An aspartate near the end of a helix marked one edge of the binding site on the target, an acylphosphatase from Planctomycetota. The site ran from this helix across a neighbouring strand, and the binder was a 117-residue nanobody. All structures were predicted, and every outcome was computed from the modelled interface rather than measured.

Target sequence: MEPSKTRQHIHFAGRVQGVGFRATAASLARRHGVTGFVRNLPDGRVEAVVEGGADQVAAFLDELQRVFDRHISDTQRSRHPATGEFRTFDIRY

Starting nanobody: QVQLVESGGGLVQAGGSLRLSCAASGIDLSTYDRAWYRQDPGKQRALVARIRSSGRLKYDDSVKGRFTISRDNAKNTVHLQMNSLKPEDTAVYYCNADRFARFENYWGQGTQVTVSS

Modelled complex:
Amino acid sequence: MEPSKTRQHIHFAGRVQGVGFRATAASLARRHGVTGFVRNLPDGRVEAVVEGGADQVAAFLDELQRVFDRHISDTQRSRHPATGEFRTFDIRY
Amino acid sequence: QVQLVESGGGLVQAGGSLRLSCAASGIDLSTYDRAWYRQDPGKQRALVARIRSSGRLKYDDSVKGRFTISRDNAKNTVHLQMNSLKPEDTAVYYCNADRFARFENYWGQGTQVTVSS
Repeated sequence: MEPSKTRQHIHFAGRVQGVGFRATAASLARRHGVTGFVRNLPDGRVEAVVEGGADQVAAFLDELQRVFDRHISDTQRSRHPATGEFRTFDIRY
Repeated sequence: QVQLVESGGGLVQAGGSLRLSCAASGIDLSTYDRAWYRQDPGKQRALVARIRSSGRLKYDDSVKGRFTISRDNAKNTVHLQMNSLKPEDTAVYYCNADRFARFENYWGQGTQVTVSS
């Protein structure tokens, strides 16, 4: 049993589009060694799916929230077993 | 084990004040977002006030100017000062501690606030 990998599915609400959110998320993801994607949604939210070790995912999300603290008004999240389907962290459109 | 324990609820006349307190054990609240939620019968809990670990505040529109959330990291607590209370404020109030990045979310057992006219 591989105990350490997790997958989080997050929606960020607030002033999160047009502020460099996705580019910053991709940069932070590479630095923290997590995979997945981030994309803008038509309703103004940003969707992220993140896979990695639990500590790496937490460090990534902590830093992302800190950088955009004044932009994020709310989050929705769910946690799942990692699928292993991502090799990189990509911006999707 | 993590526990959040609310206190300070009760019966008060309209126009009055209450101060809710929530003390945590088993975790250090300094890295958690702290909030008060209310629950009306048959409904989901609704956010009343939140203070993020950064200090950033959010209030439901119906309580702005009347309620103040505050925290004391040294005492491991969060508080809700409830002024100018109205009968509509009657509900069970829950303390909440949340750490988004760790997927940690904790609730107290709730305290009843009843505002009579």

Residues are numbered sequentially along each chain, not by an antibody scheme. In the starting design, which served as the first lead, the binder's CDR2 loop faced target residues Asp69 to Ser73. Its CDR3 loop lay between the helix bearing target Ala58, Leu61 and Asp62 and the strand bearing target Arg77.

## Step 1: position 56

Binder Arg56 to Asn had a negative predicted effect. This CDR2 arginine had rested against target Asp69 and Arg70 and formed a salt bridge with Asp69. The variant could not be placed reliably on the target, but asparagine probably lacked the reach and charge to play the same part.

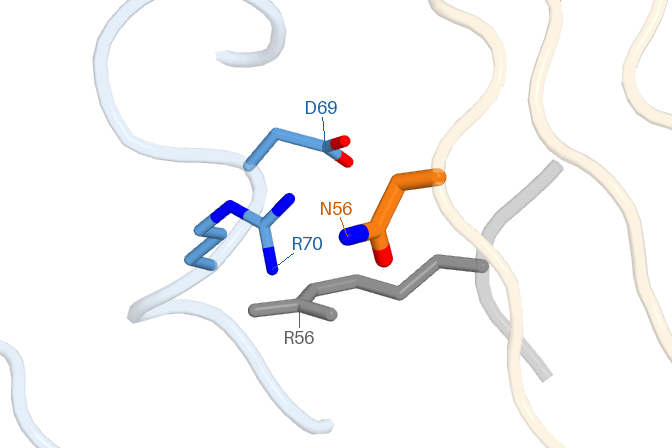
Arg56 to Asn near target Asp69 and Arg70, with the old side chain in gray, the new one in orange and target residues in blue. These views use one predicted model apiece and draw its polar contacts as dashes; a bond that most other predictions lack is treated as absent in the text.

## Step 2: position 52

The predicted effect of binder Arg52 to Thr was strongly negative. From CDR2, the arginine had formed a salt bridge with target Asp69 and hydrogen bonds to the backbone of Asp69, Ile72 and Ser73. No dependable binding arrangement emerged with threonine, which is neutral and probably too short to reach these partners.

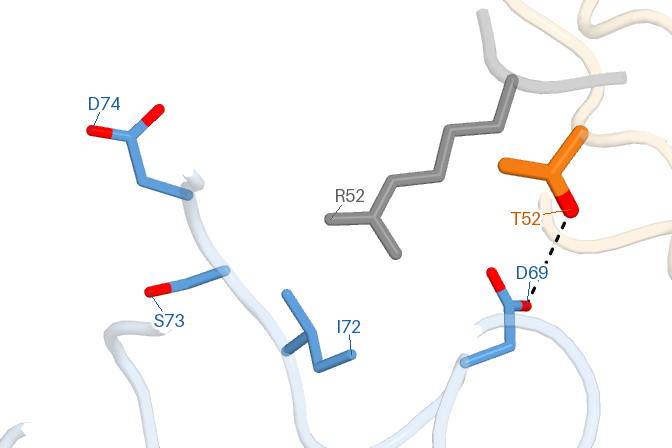
Arg52 to Thr beside target Asp69, Ile72, Ser73 and Asp74.

## Step 3: positions 56 and 104

Binder Arg56 to Pro and Glu104 to Ile together had a strongly negative predicted effect. Proline removed the charge that had paired with target Asp69 and may have constrained CDR2, whereas Glu104 in CDR3 had only grazed target Arg77. The modelled complex became uncertain, and the two contributions could not be separated.

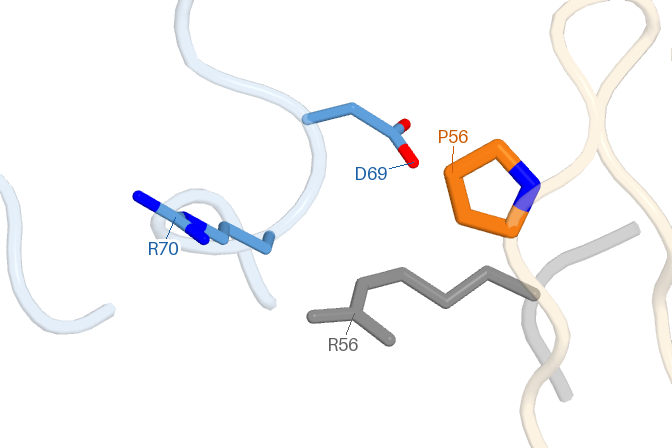
Arg56 to Pro near target Asp69 and Arg70.

## Step 4: position 52

With binder Arg52 to Ile, the predicted effect was strongly negative. An isoleucine side chain can provide neither the salt bridge to target Asp69 nor the hydrogen bonds to the nearby backbone, and the nanobody found no convincing placement. Hydrophobic bulk appeared no more useful here than threonine's small hydroxyl.

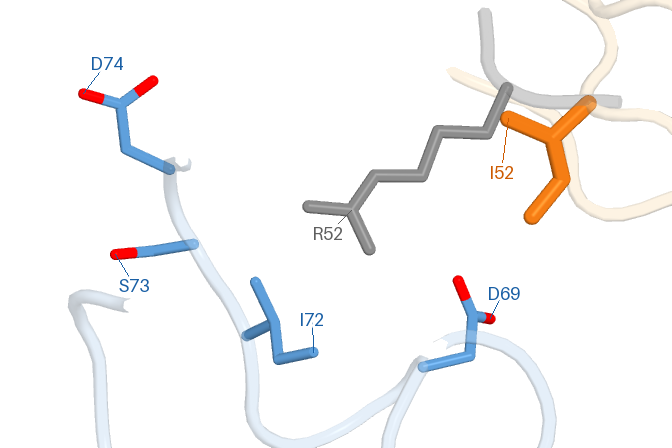
Arg52 to Ile beside target Asp69, Ile72, Ser73 and Asp74.

## Step 5: position 54

Replacing binder Ser54 with His gave a negative predicted effect. The serine, also in CDR2, had hydrogen-bonded to target Asp69. The variant's contacts could not be assigned with confidence, but the larger ring may have fitted poorly where a compact hydroxyl had served.

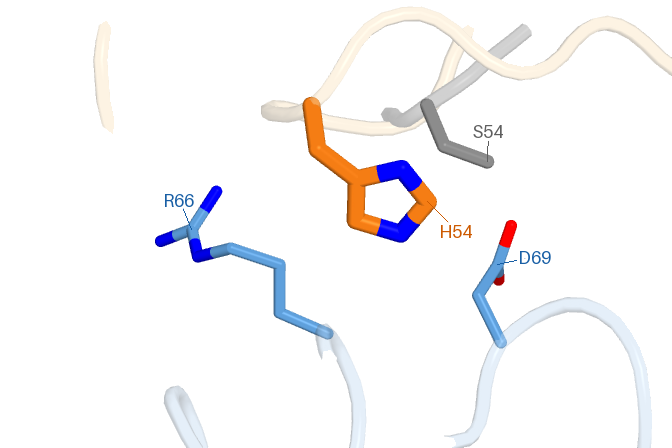
Ser54 to His near target Arg66 and Asp69.

## Step 6: position 99

Binder Arg99 to Asp had a positive predicted effect, and the variant became the current lead. Locally this was surprising, because a salt bridge from CDR3 to target Asp62 gave way to two negative charges in close proximity. However, binder Arg102 left target Asp55 and paired with Asp62 instead. That exchange may have seated the loop better, although the contacts did not fully explain the gain.

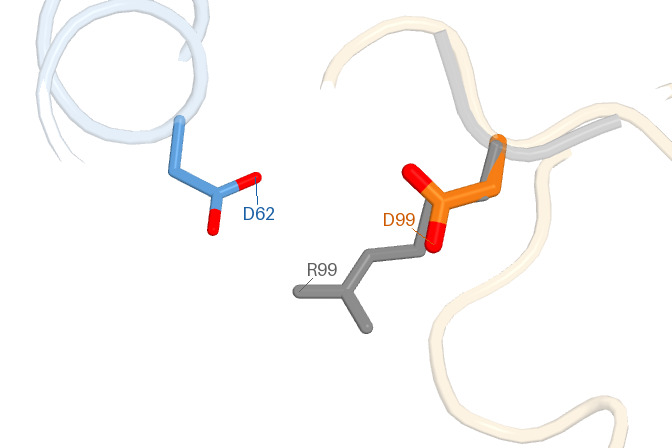
Arg99 to Asp next to target Asp62.

## Step 7: position 101

For binder Ala101 to Leu, the predicted effect was strongly negative. The CDR3 alanine had nestled against Ala58, Leu61 and Asp62 on the target helix. Leucine yielded no trustworthy complex, suggesting that there was little room beyond a methyl group.

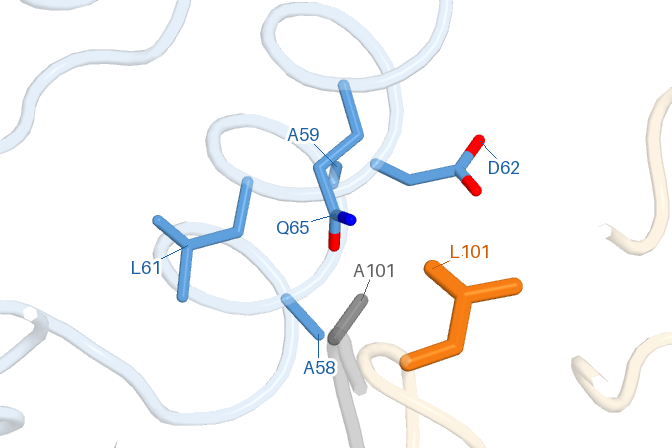
Ala101 to Leu facing target Ala58, Ala59, Leu61, Asp62 and Gln65.

## Step 8: position 101

Binder Ala101 to Met produced a strongly negative predicted effect. The alanine's close fit against the target helix again gave way to an uncertain placement. Methionine is unbranched and more flexible than leucine, so size seemed a likelier obstacle than shape.

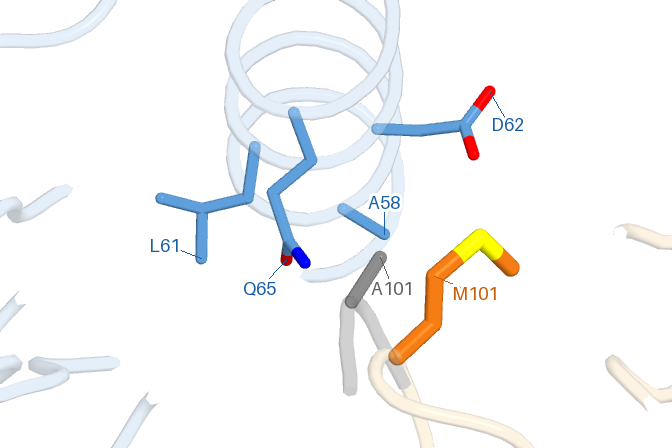
Ala101 to Met facing target Ala58, Leu61, Asp62 and Gln65.

## Step 9: positions 100 and 104

The combined predicted effect of binder Phe100 to Ile and Glu104 to Gln was positive, and both replacements entered the current lead. The CDR3 phenylalanine had contacted target Ile10, Phe12, Leu61, Gln65, Thr75 and Arg77, with a backbone hydrogen bond to Arg77. Isoleucine kept only the packing against Gln65, Thr75 and Arg77, while Gln104, like the glutamate, merely brushed Arg77.

The backbone of binder Ala101 gained a hydrogen bond to target Gln8. A smaller residue at 100 may have let the loop settle differently, but neither replacement was tested alone.

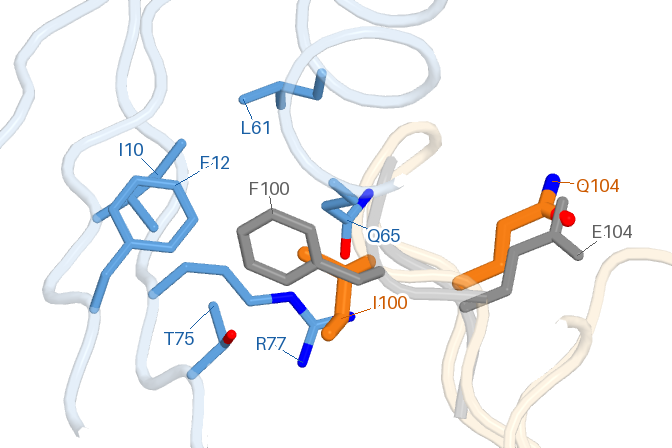
Phe100 to Ile, made with Glu104 to Gln, shown with target Ile10, Phe12, Leu61, Gln65, Thr75 and Arg77.

## Step 10: positions 98 and 103

Pairing binder Asp98 to Thr with Phe103 to Ala had a strongly negative predicted effect. Within CDR3, Asp98 had formed a salt bridge with target Arg77, and Phe103 had covered target Gln8, Arg77, Ser78 and Arg79. With both the charge and the ring gone, no reliable complex was obtained; either loss could have been responsible.

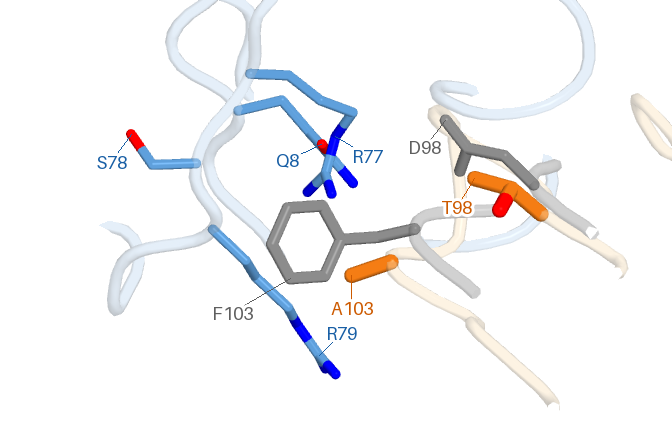
Phe103 to Ala, made with Asp98 to Thr, near target Gln8, Arg77, Ser78 and Arg79.

## Step 11: positions 52 and 101

When binder Arg52 to Val was combined with Ala101 to Phe, the predicted effect was strongly negative. Valine made only glancing contact with target Asp69, without the arginine's salt bridge or hydrogen bonds. Phe101 kept the alanine's contacts and also reached target Asp62, Gln65, Thr75 and Arg77.

However, the nanobody shifted, separating binder Arg56 from target Arg70, binder Ile100 from target Gln65, and binder Asp98 from its salt bridge with target Arg77. The ring's extra contacts apparently did not offset these losses, though the two replacements could not be judged individually.

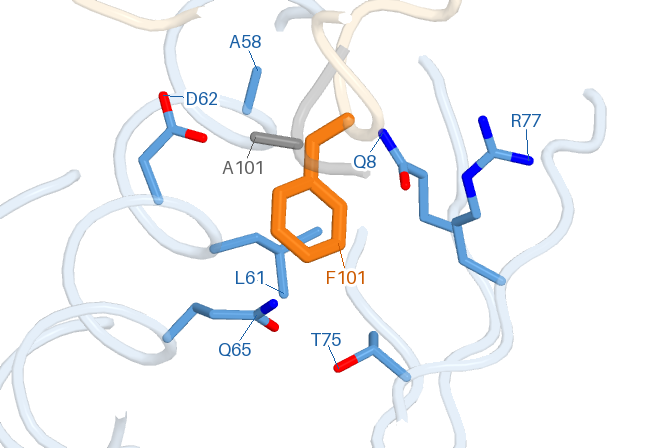
Ala101 to Phe among target Gln8, Ala58, Leu61, Asp62, Gln65, Thr75 and Arg77.

## Step 12: positions 98 and 103

A strongly negative predicted effect followed binder Asp98 to Gly with Phe103 to Leu. Glycine removed the charged partner of target Arg77, and leucine offered the target strands a branched group in place of a flat ring. The placement was unreliable, so retaining hydrophobicity at 103 was not enough in this pairing.

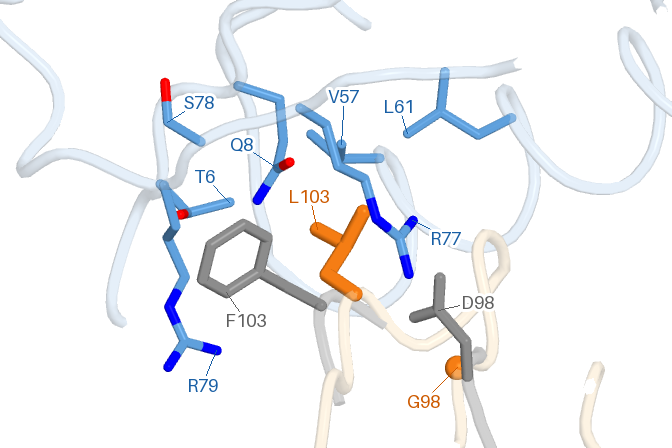
Phe103 to Leu, made with Asp98 to Gly, near target Gln8, Arg77, Ser78 and Arg79.

## Step 13: position 102

Binder Arg102 to His was negative in its predicted effect. Histidine still touched target Ala58, but the salt bridge to target Asp62 disappeared, as did the hydrogen bond between binder Ala101 and target Gln8. The shorter, mostly neutral side chain may also have left the repulsion between binder Asp99 and target Asp62 uncompensated.

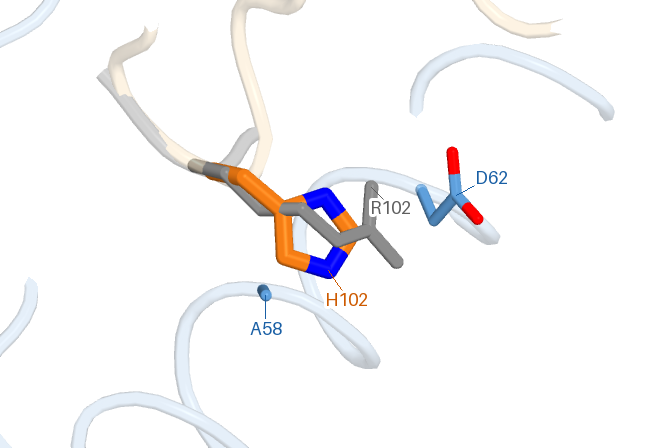
Arg102 to His beside target Ala58 and Asp62.

## Step 14: position 56

The charge reversal of binder Arg56 to Asp had a strongly negative predicted effect. In the current lead, the arginine had lain against target Asp69 and Arg70 and hydrogen-bonded to the Asp69 backbone. Aspartate formed a salt bridge with Arg70 but brought a like charge close to Asp69, and binder Arg52 lost its own hydrogen bond to that residue's backbone. Complementing Asp69 therefore seemed more important than complementing Arg70.

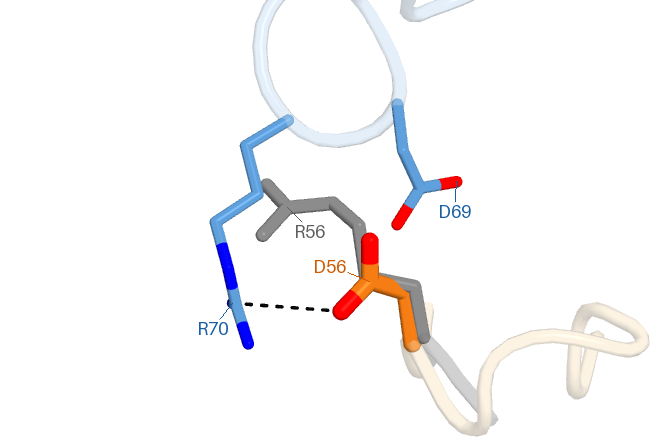
Arg56 to Asp near target Asp69 and Arg70.

## Step 15: position 101

Binder Ala101 to Leu, this time alongside Ile100 and Gln104, gave a strongly negative predicted effect. The alanine had fitted against target Ala58 and Leu61 with its backbone bonded to target Gln8, whereas the leucine variant could not be positioned with confidence. The smaller neighbour at 100 had apparently not made room for it.

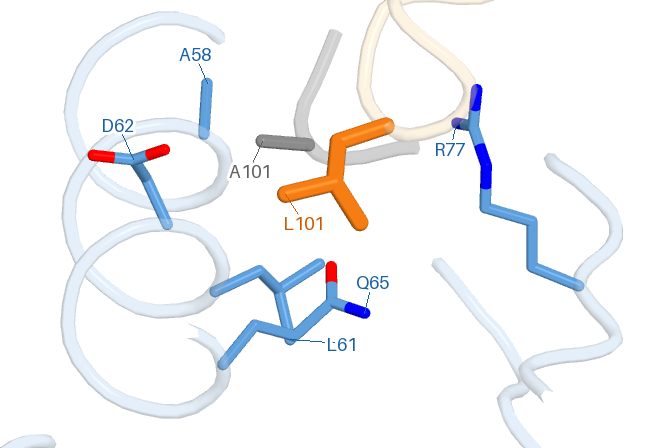
Ala101 to Leu among target Ala58, Leu61, Asp62, Gln65 and Arg77.

## Step 16: position 52

The predicted effect of binder Arg52 to Lys was positive, making this variant the current lead. Lysine preserved the salt bridge with target Asp69 and the hydrogen bonds to the backbone of Asp69 and Ile72. Unlike threonine, isoleucine and valine, it retained both length and positive charge, which probably explained why it was tolerated. The unchanged contacts did not reveal why it surpassed arginine.

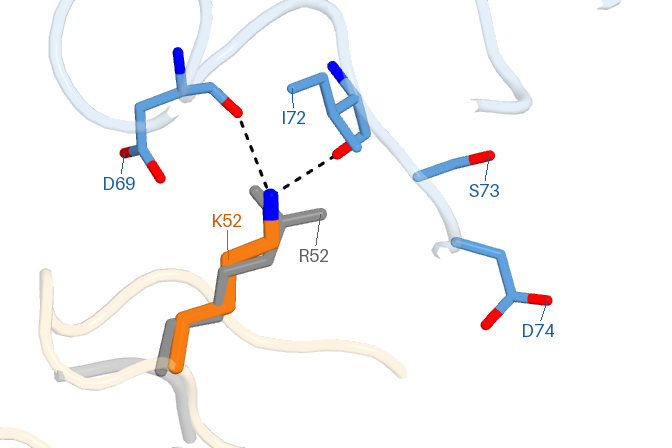
Arg52 to Lys beside target Asp69, Ile72, Ser73 and Asp74.

## Step 17: positions 31 and 103

Binder Thr31 to Asn with Phe103 to Tyr had an essentially neutral predicted effect, and neither replacement was retained. Position 31, in CDR1, made no consistent target contact with either residue. Tyrosine covered target Gln8, Arg77, Ser78 and Arg79 just as phenylalanine had, suggesting that either aromatic ring suited this surface.

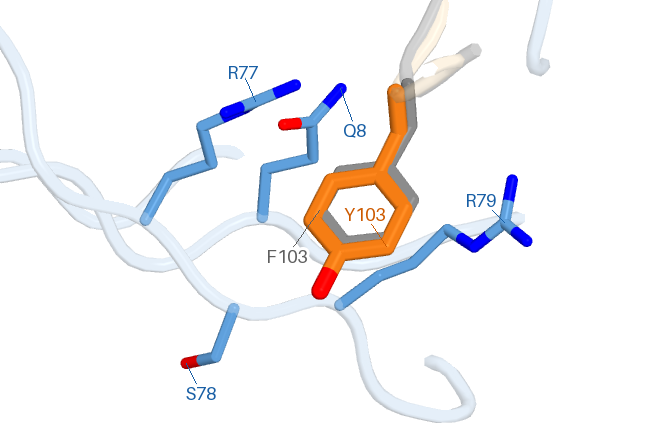
Phe103 to Tyr against target Gln8, Arg77, Ser78 and Arg79.

## Step 18: positions 56 and 98

Together, binder Arg56 to Thr and Asp98 to Gly had a strongly negative predicted effect. The original residues had formed salt bridges with target Asp69 and Arg77, respectively. Removing both charges probably loosened CDR2 and CDR3 at once, and no credible placement remained.

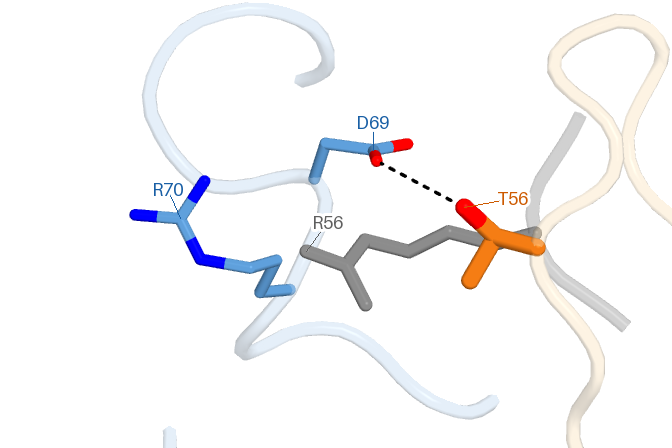
Arg56 to Thr near target Asp69 and Arg70.

## The final design

The best design overall came from step 16 and carried Arg52 to Lys, Arg99 to Asp, Phe100 to Ile and Glu104 to Gln. Its interface was modelled with confidence and was predicted to be far better than the starting one.

Final nanobody: QVQLVESGGGLVQAGGSLRLSCAASGIDLSTYDRAWYRQDPGKQRALVARIKSSGRLKYDDSVKGRFTISRDNAKNTVHLQMNSLKPEDTAVYYCNADDIARFQNYWGQGTQVTVSS

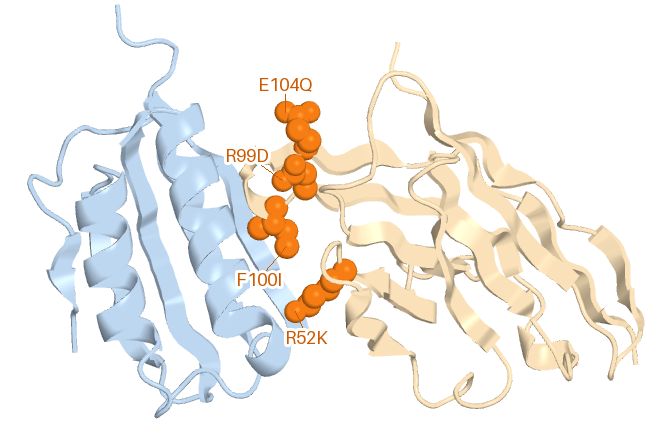
The final complex, with the target in pale blue, the binder in pale orange and the side chains that differ from the start as orange spheres.

## What the predictions favored

Around target Asp69, the predictions favored long, positive binder side chains, Lys52 and Arg56, with a small hydrogen-bonding Ser54 between them. Short or uncharged residues at 52 and 56, an acid at 56 and histidine at 54 were disfavored. Binder Arg50 and Lys58, never varied, also engaged target Asp74 and the Ser73 backbone, respectively.

Against the target helix, the predictions favored a small Ala101 beside target Ala58 and Leu61, and every design with a larger residue there fared much worse. Target Asp62 was best served by binder Arg102, with aspartate preferred to arginine at binder position 99 despite its charge.

Along the target strands, the favored designs paired an acidic binder Asp98 with target Arg77 and laid an aromatic ring at binder position 103 across target Gln8 and Arg77 to Arg79. Binder Ile100, accompanied by Gln104, supplied compact hydrophobic contact with target Gln65, Thr75 and Arg77. The evidence for these positions came only from paired replacements and was less certain, but the predictions argued against giving up the acid and the ring together.